Biochemist: The target is a gene transfer agent family protein from Hyphomicrobiales: MTAIKSPVHRAFFGDKDYDFSLAPELIDELERLTGCGVGKLCKRFFAGDFGFREVLNIIRLGLIGGGETPKAAASLVAAYGERRPIMETYPLAVAILETLALGKATNTEEEG

The starting binder is a nanobody: EVQLVESGGGLVQAGGSLRLSCVASGITVEDSILAWYRQPPGNERDWVATIIREQILYADSVKGRFTVSRDNAKNTLYLQMNSLEPEDTATYYCWDIRNNIWGQGTLVTVSS

The two are predicted to dock like this:
């Protein structure tokens, strides 16, 4: 019996490609940190309504769900996210939430 | 060389209609996360609408008056604006969120 995995978004961030995934326990944490239900958070982000810390928390928690340790994820966000123009990091947060809410976009990883 | 080119703006009387076009190259509008934003004179860009997969989201201020659509054969995103009000006066931009590419904008002026 194979456990069902949360959807994964793969993207370049900082120095290489990383996996980003928001498994259920990470969704719980995201809701706690933002004070916002994940459904509403997704709609807000798709609608251009975001906070600085919200963007970074989505990326950090996504990295953890993608396999990084909490310390490594925090270090990556500090190195490559916190001091960048918000409009460079916000698109990544949108893509992570898109994958959570709607699954992977066009799936090019199916049998060819 | 991703490009987005808006057109269709102009001067229109209150209550009138306009259809804006955003012609894309270097991406496929069908597979993109695309948004319309507008910038009123002397103000910041405000979100108007987002099309993401099968979902279309609208700002409350335009809901029921504006309609987003796309023509995949022409690789074009449209914004049909009806019942225009002076408050809709702005430069309208389309935005490819994943690639963080903006068009140059098209000016809409709504007179009383």
């Amino acid at each position: 019996m194979t456990a069902i995995k949360s959807p994964v978004h793969r993207a370049f961030f900082g120095d290489k490609d990383y996996d980003f995934s928001l498994a259920p326990e990470l969704i719980d944490e995201l809701e706690r940190l933002t004070g916002c239900g994940v459904g509403k958070l997704c709609k807000r982000f798709f609608a251009g309504d975001f906070g600085f810390r919200e963007v970074l928390n989505i990326i950090r928690l996504g990295l953890i769900g993608g396999g990084e340790t909490p310390k490594a994820a925090a270090s990556l966000v500090a190195a490559y996210g916190e001091r960048r123009p918000i409009m460079e990091t916000y698109p990544l947060a949108v893509a992570i939430l898109e994958t959570l809410a709607l699954g992977k976009a066009t799936n090019t990883e199916e049998e060819g | 060389e991703v490009q987005l080119v808006e057109s269709g703006g102009g001067l229109v009387q209150a209550g009138g209609s306009l259809r804006l076009s955003c012609v894309a190259s270097g991406i496929t509008v069908e597979d993109s996360i695309l948004a319309w934003y507008r910038q009123p004179p002397g103000n910041e860009r405000d979100w108007v609408a987002t099309i993401i997969r099968e979902q279309i989201l609208y700002a409350d201020s335009v809901k029921g008056r504006f309609t987003v659509s796309r023509d995949n054969a022409k690789n074009t995103l449209y914004l049909q604006m009806n019942s225009l009000e002076p408050e809709d006066t702005a430069t309208y931009y389309c935005w490819d969120i994943r690639n963080n590419i903006w068009g140059q904008g098209t000016l809409v002026t709504v007179s009383s």

With both chains numbered sequentially, rather than by an antibody scheme, how does it sit?

Structural biologist: All structures and binding effects here are predictions, and experiments might disagree. The nanobody's Thr50, Ile52 and Leu57 in CDR2 gather around the target's helical Phe46, while framework Trp47 meets target Ala47. From CDR3, Trp95, Ile97 and Asn100 cover Met87, Tyr90, Pro91 and Val94 on another target helix. Further along it, Glu98 forms salt bridges with the binder's Arg53 and Arg98 and touches Ile33 of CDR1. Binder Asp31 hydrogen-bonds to Thr106 in the target loop beyond.

Biochemist: What does Arg53Gln do?

Structural biologist: It is predicted to bind more weakly than the starting design. Besides pairing with target Glu98, arginine lies against Leu102 and Ala105 and hydrogen-bonds to the backbone of Leu102 and Gly103. The mutant has no reliable pose, but shorter, neutral glutamine probably cannot do all those jobs.

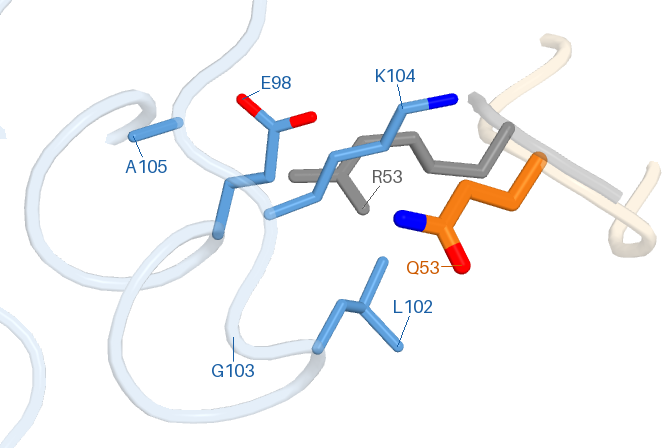
Arg53Gln near target Glu98, Leu102 and Gly103, with the old side chain gray, the new one orange and target residues blue. These views use one predicted model apiece and draw its polar contacts as dashes; the discussion ignores those that don't recur across predictions.

Biochemist: And Leu57Ile+Ile97Phe?

Structural biologist: That mutant underperforms badly in silico, and its placement is uncertain. Leu57 rests on target Phe46, and Ile97 on Pro91 and Val94. Both replacements are hydrophobic, so shape may be the problem, though I cannot say at which site.

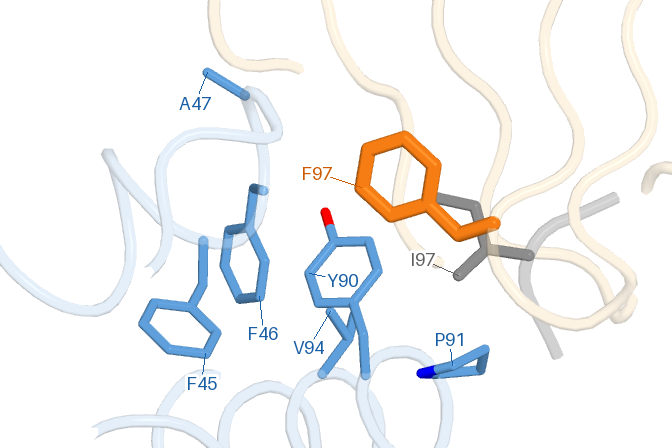
Ile97Phe with target Phe46, Tyr90, Pro91 and Val94.

Biochemist: How about Ile52Pro?

Structural biologist: Predicted binding is much weaker, with no dependable pose. Ile52 spans the target's Phe46, Glu98 and Leu102. Proline constrains the backbone and removes an amide hydrogen, which could distort CDR2.

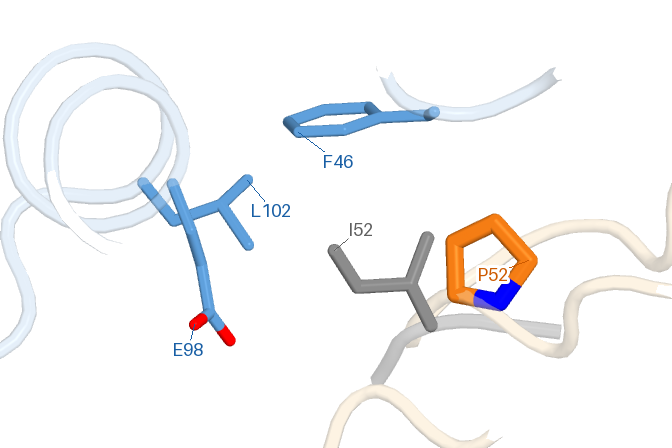
Ile52Pro beside target Phe46, Glu98 and Leu102.

Biochemist: What happens with Ile33Val?

Structural biologist: It underperforms in silico. Valine still touches target Glu98, so the contacts offer no clear explanation; having one carbon fewer may leave a looser fit.

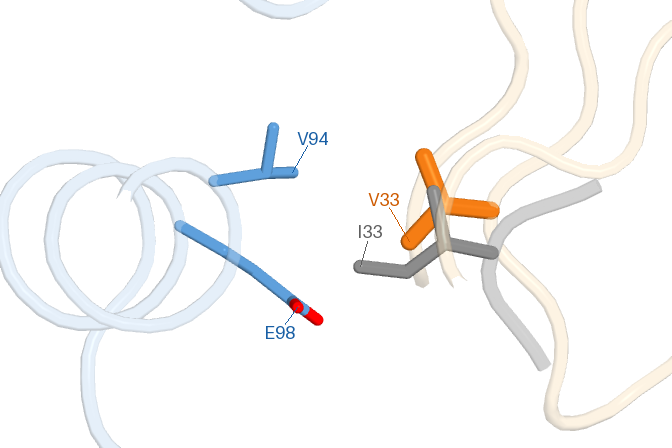
Ile33Val next to target Val94 and Glu98.

Biochemist: And Ile52Leu?

Structural biologist: It is predicted to bind far more weakly and cannot be placed with confidence. Leucine matches isoleucine in size but branches further from the backbone. Perhaps the fit against target Phe46 depends on branching at the beta carbon.

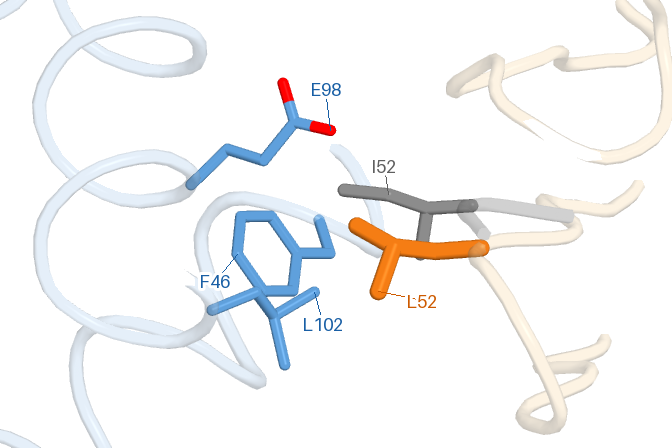
Ile52Leu among target Phe46, Glu98 and Leu102.

Biochemist: What about Ile33Phe?

Structural biologist: This underperforms by a wide margin in silico, leaving the binding mode unresolved. A rigid ring may be too bulky for the space isoleucine occupies against target Glu98.

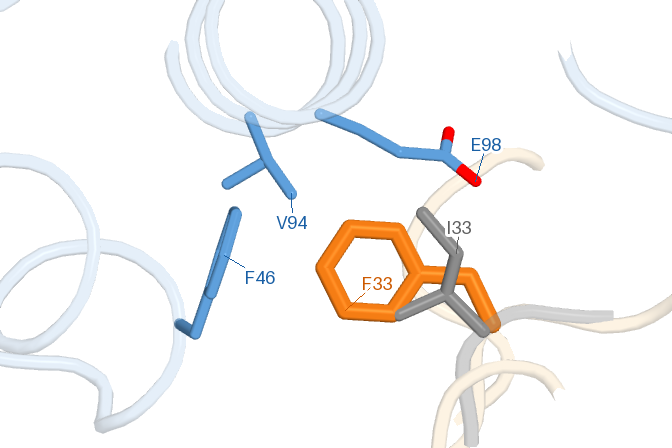
Ile33Phe laid onto the earlier design's pose, with target Phe46, Val94 and Glu98.

Biochemist: How does Ile33Leu+Thr50Ala fare?

Structural biologist: Much weaker binding is predicted, again without a trustworthy pose. Thr50 touches target Phe46 and hydrogen-bonds to its backbone, and alanine lacks the hydroxyl for that bond. Leucine also reshapes the side chain facing target Glu98, so either mutation could be responsible.

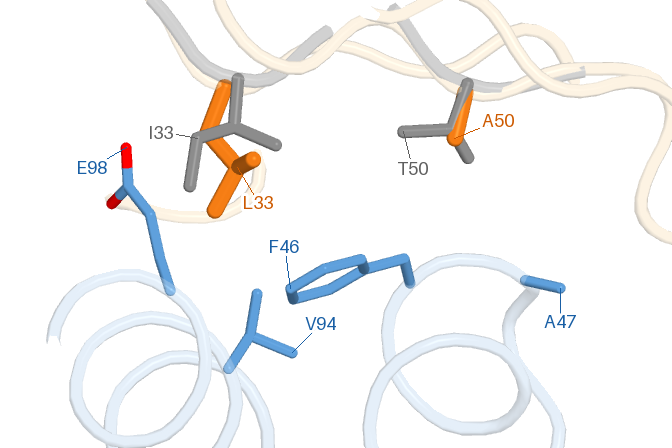
Ile33Leu+Thr50Ala laid onto the earlier design's pose, near target Phe46, Ala47 and Glu98.

Biochemist: And Ile33Leu+Ile52Val?

Structural biologist: It outperforms the starting design in silico and becomes the current lead, so both mutations carry forward. Leu33 keeps the contact with target Glu98, while Val52 retains Phe46 and Glu98 but lets go of Leu102. Valine preserves beta branching, and its smaller size might accommodate leucine nearby, although neither mutation can be credited alone. Leucine's acceptability here casts suspicion on Thr50Ala in the previous mutant.

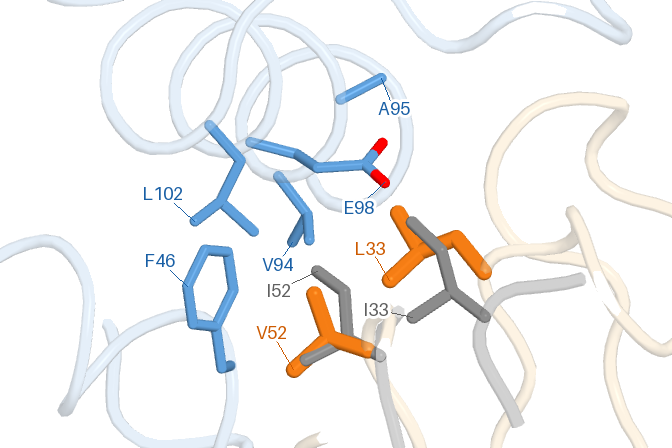
Ile33Leu+Ile52Val with target Phe46, Val94, Glu98 and Leu102.

Biochemist: On that background, what does Thr50Trp+Arg53Phe do?

Structural biologist: It is predicted to bind far more weakly than the current lead, and no convincing pose emerges. The aromatic residues replace both the hydroxyl that bonds to target Phe46 and the charged group that engages Glu98 and the nearby backbone. Either loss, or the added bulk, could matter.

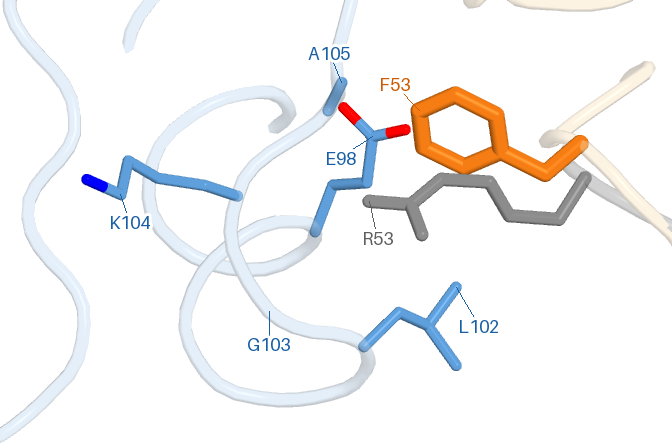
Arg53Phe laid onto the earlier design's pose, beside target Glu98, Leu102 and Gly103.

Biochemist: What about Leu33Lys?

Structural biologist: The mutant underperforms in silico. Lysine keeps leucine's contact with target Glu98, adds a salt bridge to it and reaches Val94. However, the pose shifts. Binder Asn100 gains target Met87, but binder Arg98 loses its own bridge to Glu98, and Trp95 and Ile97 leave target Pro91. The new charge pair seems to cost more than it brings.

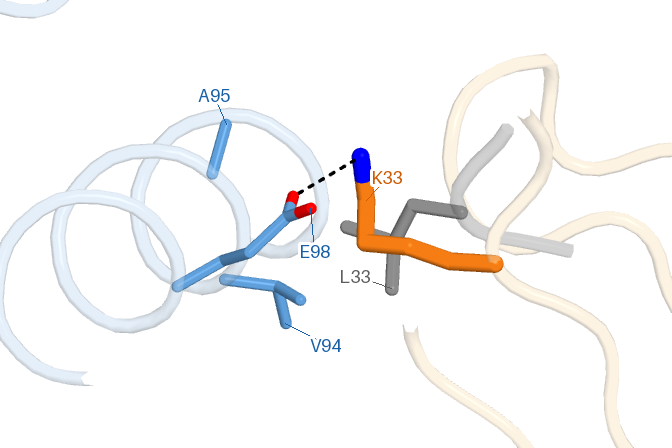
Leu33Lys near target Val94, Ala95 and Glu98.

Biochemist: And Ile97Ser?

Structural biologist: Predicted binding is far weaker, and the pose is uncertain. Isoleucine covers the target's nonpolar Pro91 and Val94, a patch that small, polar serine probably cannot bury.

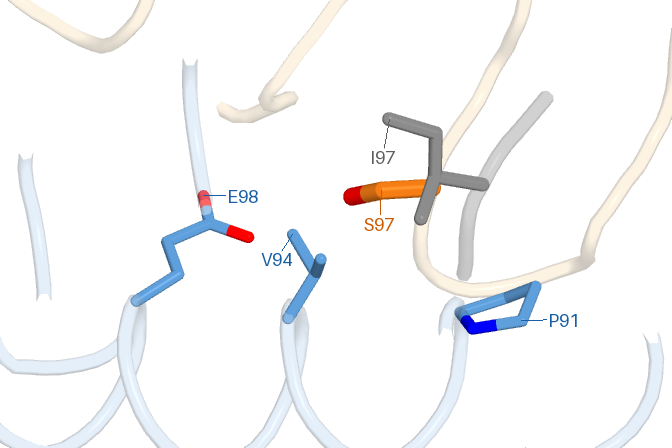
Ile97Ser with target Pro91, Val94 and Glu98.

Biochemist: How does Thr50Ile+Asn100Phe compare?

Structural biologist: In silico it underperforms heavily, with no settled placement. Isoleucine keeps threonine's branching but cannot make its hydrogen bond to target Phe46, and phenylalanine puts a large ring where asparagine meets target Pro91. I cannot separate their effects.

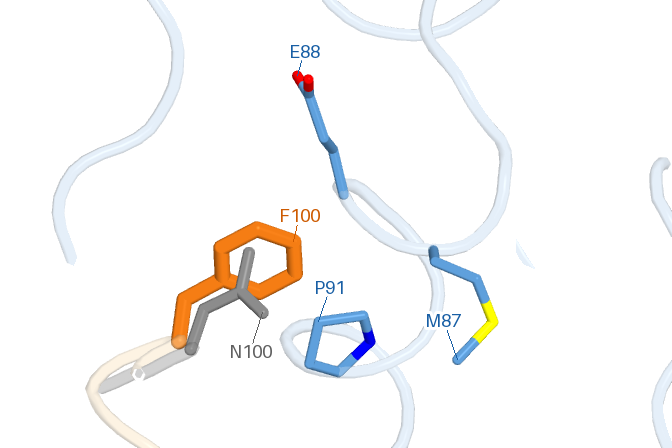
Asn100Phe laid onto the earlier design's pose, near target Met87, Glu88 and Pro91.

Biochemist: What does Asp31Val do?

Structural biologist: It is predicted to bind more tightly and takes over as the current lead. In the previous lead, aspartate lies against target Asn107; valine only grazes Ala105, Asn107 and Thr108. Such light contacts hardly explain the gain, though removing a negative charge near an acidic stretch of the target may help.

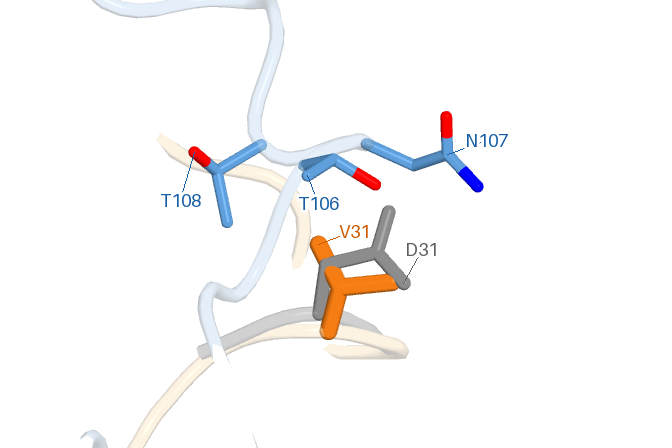
Asp31Val beside target Thr106, Asn107 and Thr108.

Biochemist: And Arg53His+Trp95Gly?

Structural biologist: It greatly underperforms the current lead in silico and cannot be positioned reliably. Histidine is short and mostly neutral, a poor substitute for arginine at target Glu98. Glycine removes the whole ring system covering target Met87, Tyr90 and Pro91. Either could account for the drop.

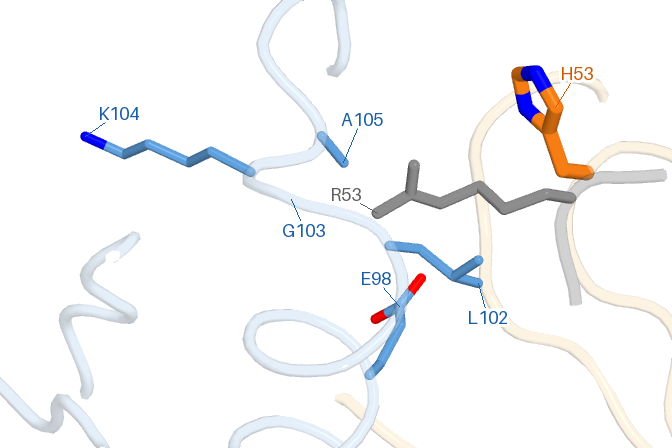
Arg53His laid onto the earlier design's pose, with target Glu98, Leu102 and Gly103.

Biochemist: What happens with Ile97Gly?

Structural biologist: It is expected to bind much more weakly, with no credible pose. Glycine has no side chain to cover target Pro91 and Val94. Together with serine, that suggests this position needs hydrophobic bulk.

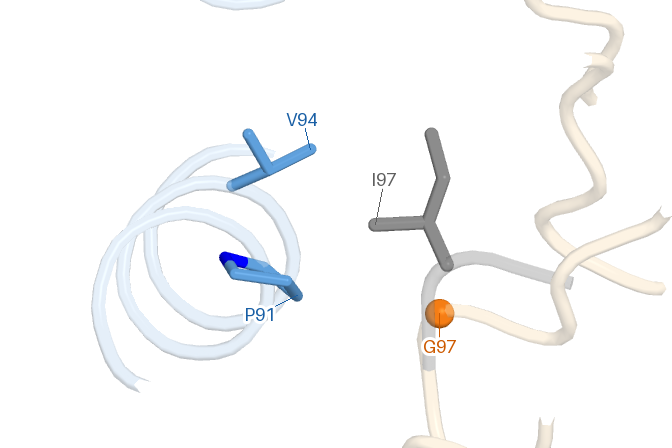
Ile97Gly next to target Pro91 and Val94.

Biochemist: How about Asn100Arg?

Structural biologist: This one underperforms severely in silico. Arginine touches target Pro91 just as asparagine does, so the contacts do not explain the loss. A long, charged side chain may simply suit this spot poorly.

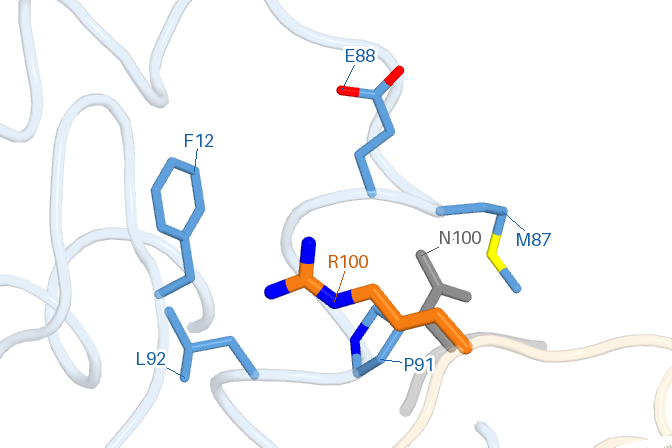
Asn100Arg near target Met87, Glu88, Pro91 and Leu92.

Biochemist: And Arg53Val?

Structural biologist: Far weaker binding is predicted, and the pose is unresolved. Valine can form neither the salt bridge to target Glu98 nor the side-chain hydrogen bonds to the backbone of Leu102 and Gly103. Polar glutamine also falls short, so arginine's charge and reach probably both count.

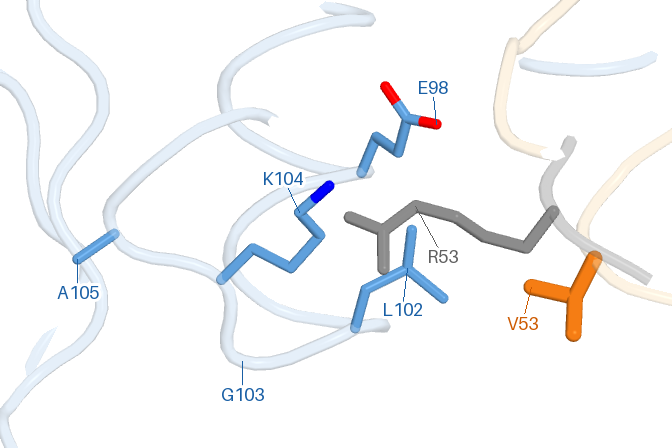
Arg53Val beside target Glu98, Leu102, Gly103 and Ala105.

Biochemist: What about Glu30Arg?

Structural biologist: It outperforms the current lead in silico and replaces it. Glutamate at this CDR1 position makes no lasting contact with the target, whereas arginine hydrogen-bonds to the backbone of target Thr108. The charge reversal might also suit the target's nearby Glu109 and Glu111, although no salt bridge to them appears.

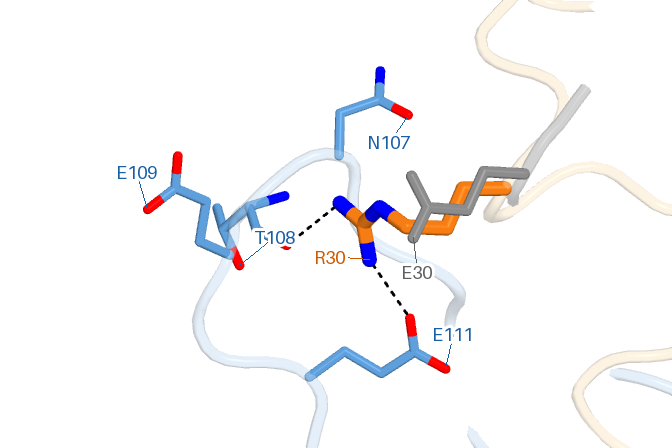
Glu30Arg with target Asn107, Thr108, Glu109 and Glu111.

Biochemist: Which design is best overall?

Structural biologist: The one carrying Glu30Arg+Asp31Val+Ile33Leu+Ile52Val: EVQLVESGGGLVQAGGSLRLSCVASGITVRVSLLAWYRQPPGNERDWVATIVREQILYADSVKGRFTVSRDNAKNTLYLQMNSLEPEDTATYYCWDIRNNIWGQGTLVTVSS

It is predicted to bind far more tightly than the start, with a confidently modelled interface. Val31 now rests against target Thr106 and Asn107, and Val52 contacts only target Phe46.

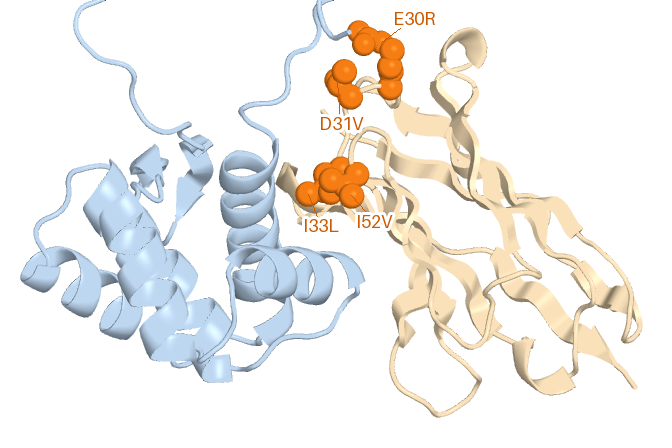
The whole final complex, target pale blue and binder pale orange, with side chains that differ from the start as orange spheres.

Biochemist: So what does this target want from a binder?

Structural biologist: The predictions favor nonpolar cover on its helices. Binder Trp95 and Ile97 supply it from target Met87 to Val94, and Val52 and Leu57 at target Phe46, with a beta-branched residue apparently preferred at 52. They also favor Arg53, which links target Glu98 to the neighboring backbone, and the best design keeps Arg98's salt bridge too. Thr50's hydroxyl looks worth keeping, though it is only ever changed alongside another residue.

In CDR1, they favor arginine at 30 and valine at 31 over acidic residues facing the target's loop, and leucine at 33 paired with Val52. They disfavor small residues at 97, leucine or proline at 52, phenylalanine or valine at 33 and arginine at 100, as well as a lysine at 33 that gains one salt bridge at the expense of another.